# Substitutions in a nanobody against an aminotransferase

The target is an aminotransferase, or possibly one domain of it.

Target sequence: MAELNGLPVESDVLLRLALTNYGHFTTMRVEDGRVRGLGLHLERLVRDCRAVFGAGLDTEAVRRYVRQAVAGESGPRIVRVTVLDPAVDLGRPAAADQPQVLVTVRPGAAVPQSPLRVKSVRHEREVPAVKHTGLFGALHARRACQLDGYDDALFVGADGRVSEGGTWNIGFIRRDGVVWPEAEALPGVTAALLRQREAGAGAPVTLDELPQMQAAFATNAAIGVRAVSHIDEVSLDTGHPLLARLREAYLAVPGERL

Starting nanobody, numbered sequentially along the chain: QVQLVESGGGLVQAGGSLRLSCVVSGSISSTDSFGWYRQAPGKQRELVAAITGIGRTNYVDSVKGRFTISKDNAKKTVYLQMNSLKPEDTADYFCNLLRIGRPVEEVWGQGTQVTVSS

All structures and binding effects described here are computational predictions rather than experimental measurements.

## CDR3 and CDR1 at the target's helix

L98A, in the nanobody's CDR3, was predicted to be strongly deleterious. In the starting design, which served as the template, Leu98 packed against Arg47, Arg50 and Ala51 on a target helix. The variant had no reliable binding pose, probably because alanine is too short to cover that surface.

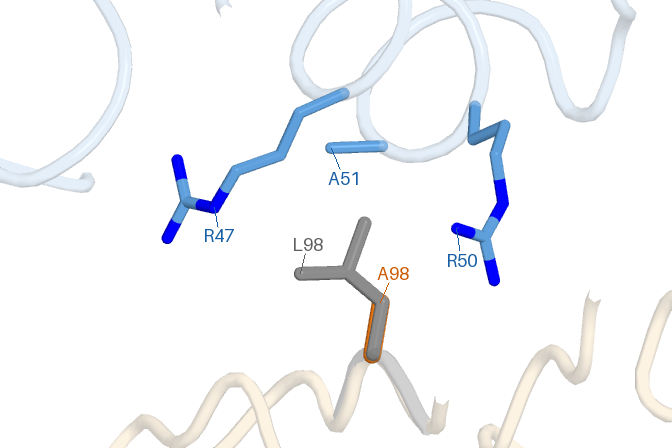
L98A laid onto the template's pose near target Arg47, Arg50 and Ala51, with the old side chain gray, the new one orange and target residues blue. Only one of the repeated predictions is pictured each time, with dashes for its possible hydrogen bonds; the description keeps to bonds found in a majority of the models.

The CDR1 variant S33V was predicted to bind far worse. Ser33 had hydrogen-bonded to target Arg50 through both backbone and side chain. Valine replaces the hydroxyl with a branched, nonpolar group, which may explain why the complex could no longer be modelled with confidence.

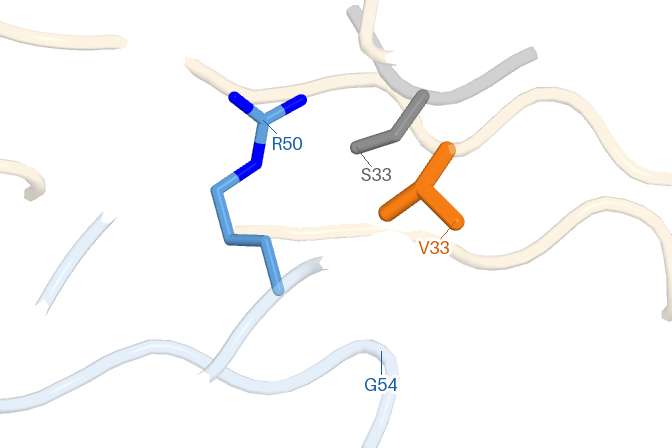
S33V beside target Arg50 and Gly54.

## Along CDR3

V104L was predicted to be beneficial and became the template. Val104 had rested on target Ala129, and the longer leucine also reached target Arg47, plausibly linking a loop and a helix through nonpolar packing. Elsewhere, the nanobody's Gln44 gained a hydrogen bond to target Arg63, while its Glu106 lost a salt bridge to target Arg47.

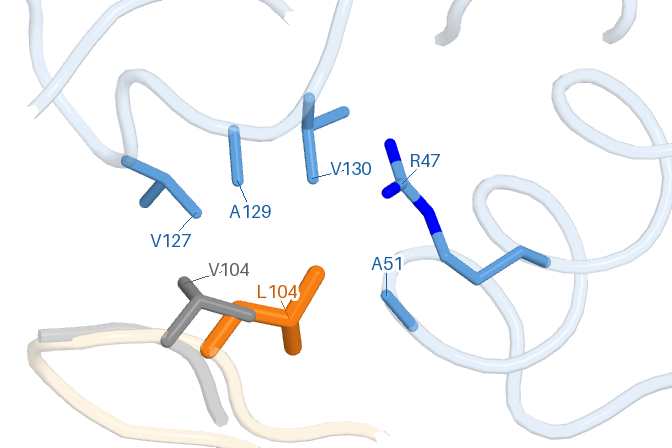
V104L among target Arg47, Ala51, Val127, Ala129 and Val130.

L98Y was predicted to bind much worse than this new template. No dependable pose emerged, suggesting that a large, rigid ring fits poorly where leucine lay against target Arg47, Arg50 and Ala51.

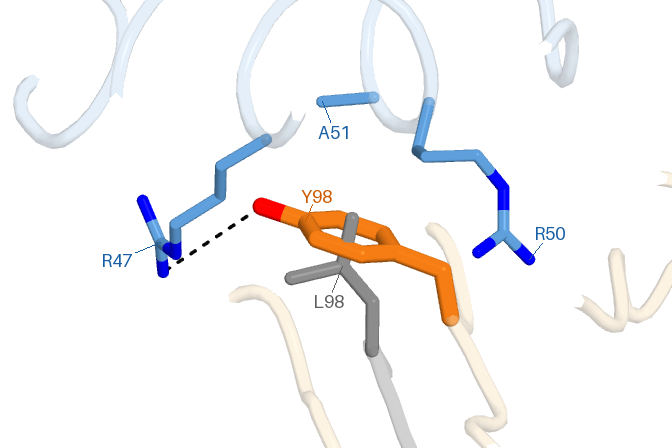
L98Y with target Arg47, Arg50 and Ala51.

L98H was also predicted to be highly deleterious, and its placement was uncertain. Histidine is closer to leucine in size, but its flat, polar ring probably suits the target's methyl group and arginine stems less well.

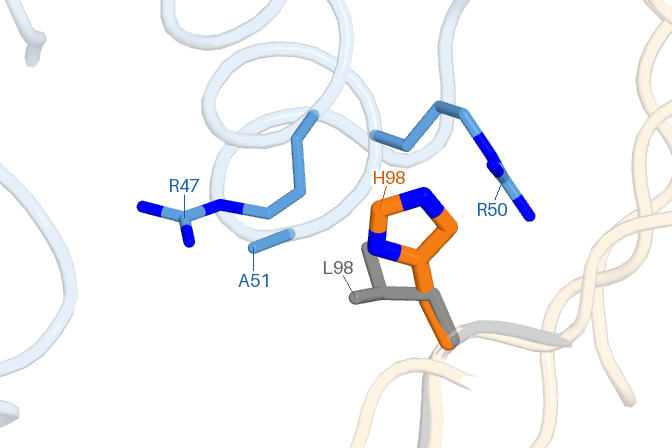
L98H overlaid on the template's pose near target Arg47, Arg50 and Ala51.

P103N was predicted to bind better and was carried forward. Pro103 had only grazed target Glu184, whereas Asn103 packed on target Pro128 and hydrogen-bonded to the backbone of Ala129. The nanobody's Arg102 gained a backbone-to-backbone hydrogen bond with target Val127, and Leu104 gained packing on target Ala51 and Val130. Removing proline's constraint may have let CDR3 settle against the target loop, outweighing lost framework contacts with target Gly56 and Asp58 and the loss of Leu98's contact with target Ala51.

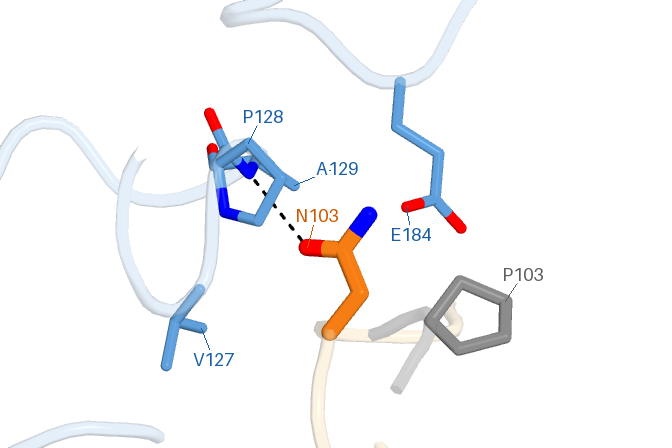
P103N near target Val127, Pro128, Ala129 and Glu184.

For L98P, the predicted effect was severely deleterious. Leu98 still lay against target Arg47 and Arg50 in the template, but the variant had no convincing pose. Proline shortens the side chain and restricts the backbone, and either change could disturb this packing.

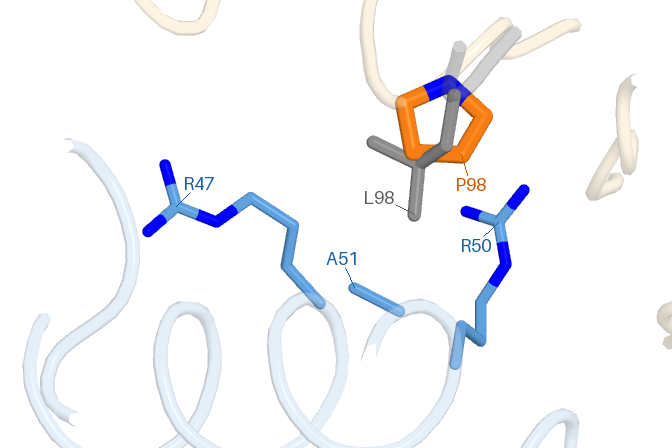
L98P placed on the template's pose by target Arg47, Arg50 and Ala51.

## CDR2 together with CDR3

The A50S/L104F variant was predicted to bind worse, so the template was kept. In CDR2, Ser50 made only glancing contact with target Arg50, as alanine had. Phe104 retained leucine's packing on target Arg47 and Val130 but exchanged Ala51 for Ala129. The nanobody's Tyr37 lost contact with target Val46, and its Asn58 gained contact with target Gly56. The bulkier ring may have shifted the fit, although neither substitution was tested alone.

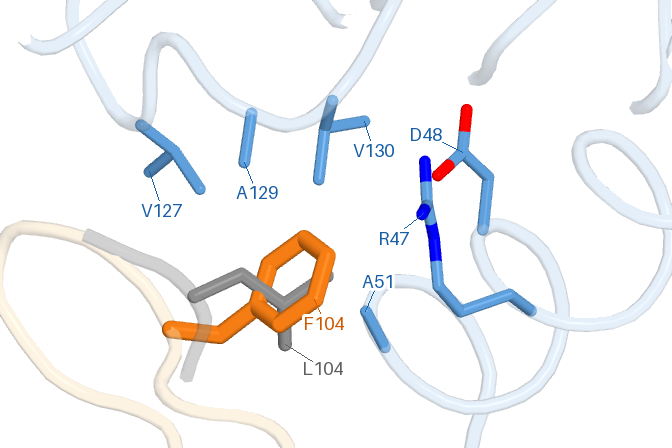
L104F among target Arg47, Asp48, Ala51, Val127, Ala129 and Val130.

R56I/N103R was predicted to be strongly deleterious. The nanobody's Arg56 had formed a salt bridge with target Asp97 and hydrogen bonds to the backbone of target Phe53 and Gly54, which an isoleucine side chain cannot do. Arginine at position 103 may also be too long for asparagine's place beside target Pro128 and Ala129. Either substitution could account for the lack of a reliable pose.

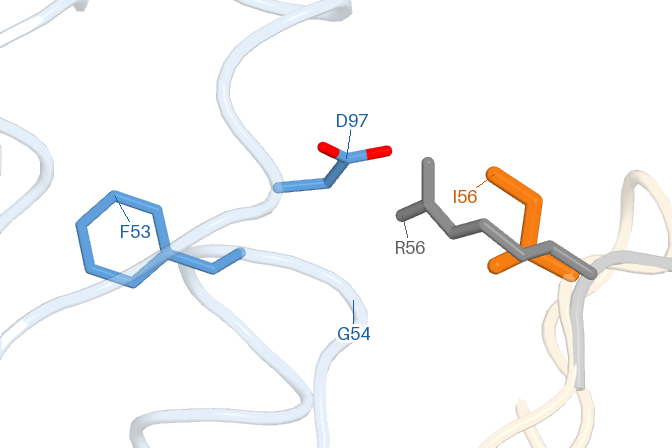
R56I laid onto the template's pose near target Phe53, Gly54 and Asp97.

A50P/I100V was predicted to be beneficial, and both substitutions entered the template. Where the nanobody's Ala50 had only brushed target Arg50, Pro50 packed against that residue and target Ala55 and Gly56. Val100 kept isoleucine's contact with target Ala51. New hydrogen bonds joined the nanobody's Gln44 to target Glu43, its Arg56 to the backbone of target Ala94, and its Asn58 to the backbone of target Gly56. Proline's compact ring plausibly filled a gap beside these small loop residues, but its contribution cannot be separated from valine's.

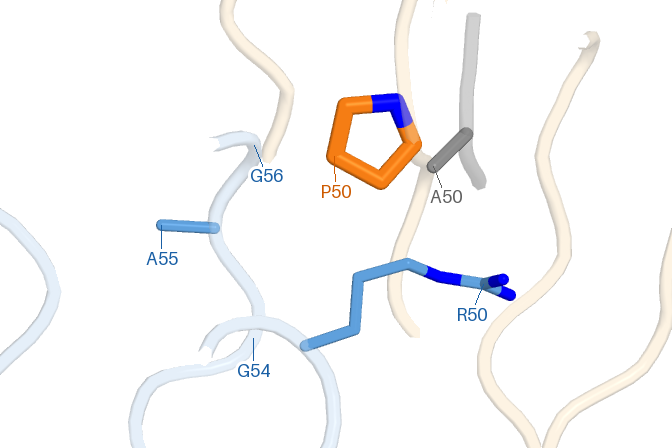
A50P beside target Arg50, Gly54, Ala55 and Gly56.

## The base of CDR3

N96Y was predicted to bind far worse. Asn96 had hydrogen-bonded to target Arg50, as did the nanobody's Ser33 and Tyr37. The variant could not be placed confidently, perhaps because tyrosine is too large to preserve that arrangement.

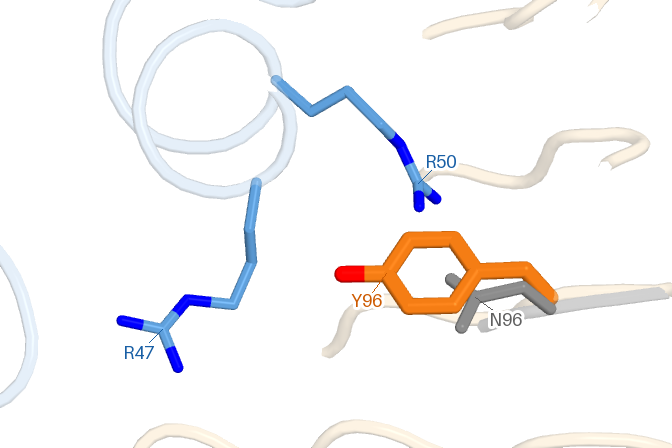
N96Y overlaid on the template's pose near target Arg47 and Arg50.

N96R was likewise predicted to be very deleterious and gave no trustworthy pose. It replaced a small hydrogen-bond acceptor with a long, positive side chain next to target Arg50, so both crowding and repulsion are possible causes.

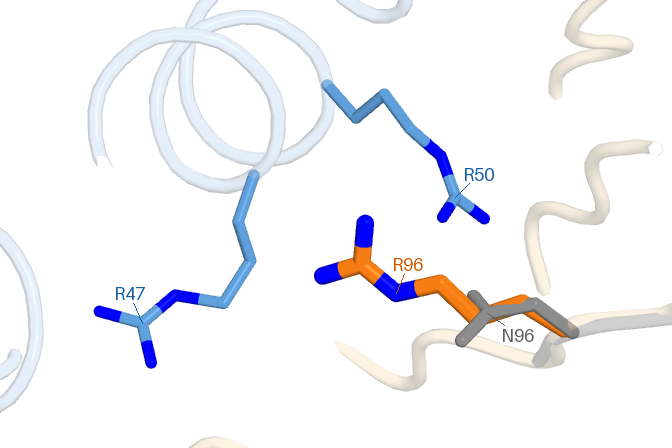
N96R placed on the template's pose by target Arg47 and Arg50.

## CDR3 at the target's loops

R102L was predicted to bind much worse. Arg102 had combined a salt bridge to target Glu184 with its backbone hydrogen bond to target Val127. Leu102 kept neither and made only faint contact with Val127. The nanobody's Asn103 also stopped packing on target Pro128, and its Gln44 lost hydrogen bonds to target Gly39 and Glu43.

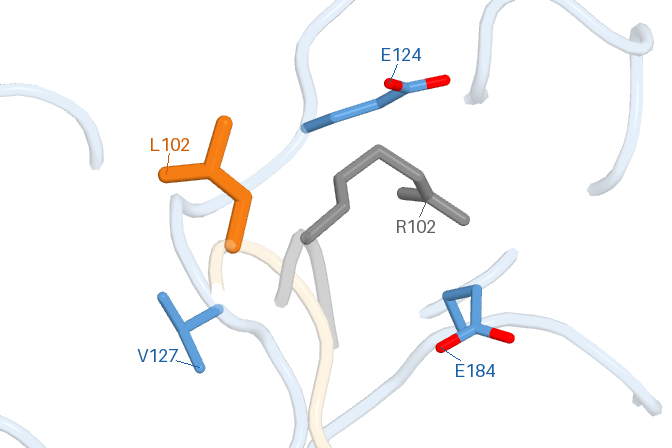
R102L near target Glu124, Val127 and Glu184.

R102Y, too, was predicted to be strongly deleterious. Tyr102 preserved the backbone bond to target Val127 and packed on target Glu126, but the salt bridge disappeared, along with Asn103's contacts to target Pro128 and Ala129. Since both replacements removed the positive charge, that charge probably helps hold CDR3 against this acidic region.

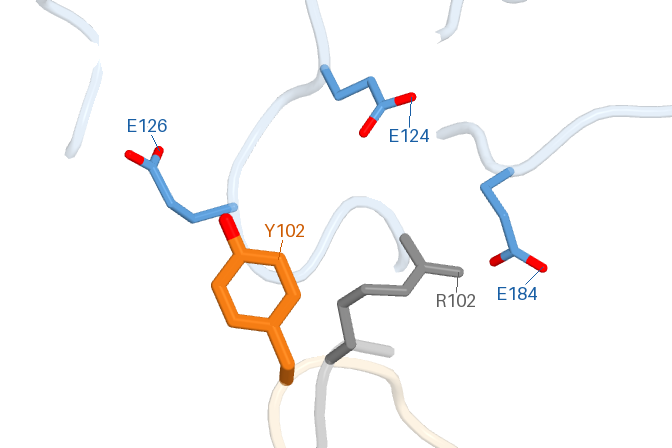
R102Y near target Glu124, Glu126 and Glu184.

G101L/L104F was predicted to bind far worse, and no reliable pose was found. Gly101 had just skimmed target Val127, while Leu104 nestled among target Arg47, Ala51, Val127, Ala129 and Val130. Added bulk at either position, or the loss of glycine's flexibility, could be responsible.

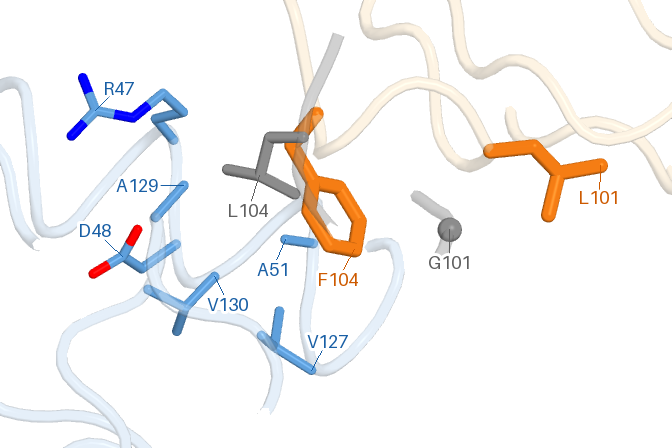
G101L/L104F with target Arg47, Asp48, Ala51, Val127, Ala129 and Val130.

## What the predictions favor

The best design carried A50P/I100V/P103N/V104L. It was predicted to bind far better than the starting nanobody, and its interface was modelled with confidence.

Final sequence: QVQLVESGGGLVQAGGSLRLSCVVSGSISSTDSFGWYRQAPGKQRELVAPITGIGRTNYVDSVKGRFTISKDNAKKTVYLQMNSLKPEDTADYFCNLLRVGRNLEEVWGQGTQVTVSS

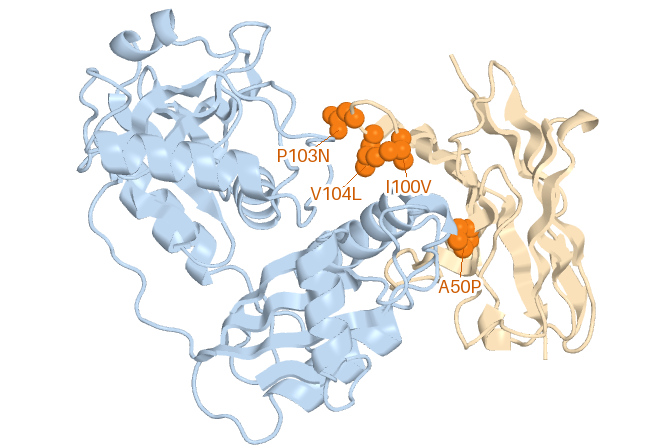
The whole final complex, with the target pale blue, the nanobody pale orange and side chains that differ from the start as orange spheres.

The predictions favor surrounding target Arg50 with hydrogen-bonding partners, notably the small, polar Ser33 and Asn96, while Leu98 covers the adjoining helix surface. In CDR3, they also favor a positive Arg102 facing target Glu184, Asn103 bonding to the target's loop backbone, and Leu104 spanning helix and loop. In CDR2, Pro50 against target Ala55 and Gly56 and Arg56 at target Asp97 appear suitable, though both positions were changed only in paired substitutions.

The predictions argue against valine at nanobody position 33, bulky or positive residues at 96, small or ring-shaped replacements at 98, and uncharged residues at 102. Phenylalanine at 104 also warrants caution, because both paired variants containing it were predicted to bind worse.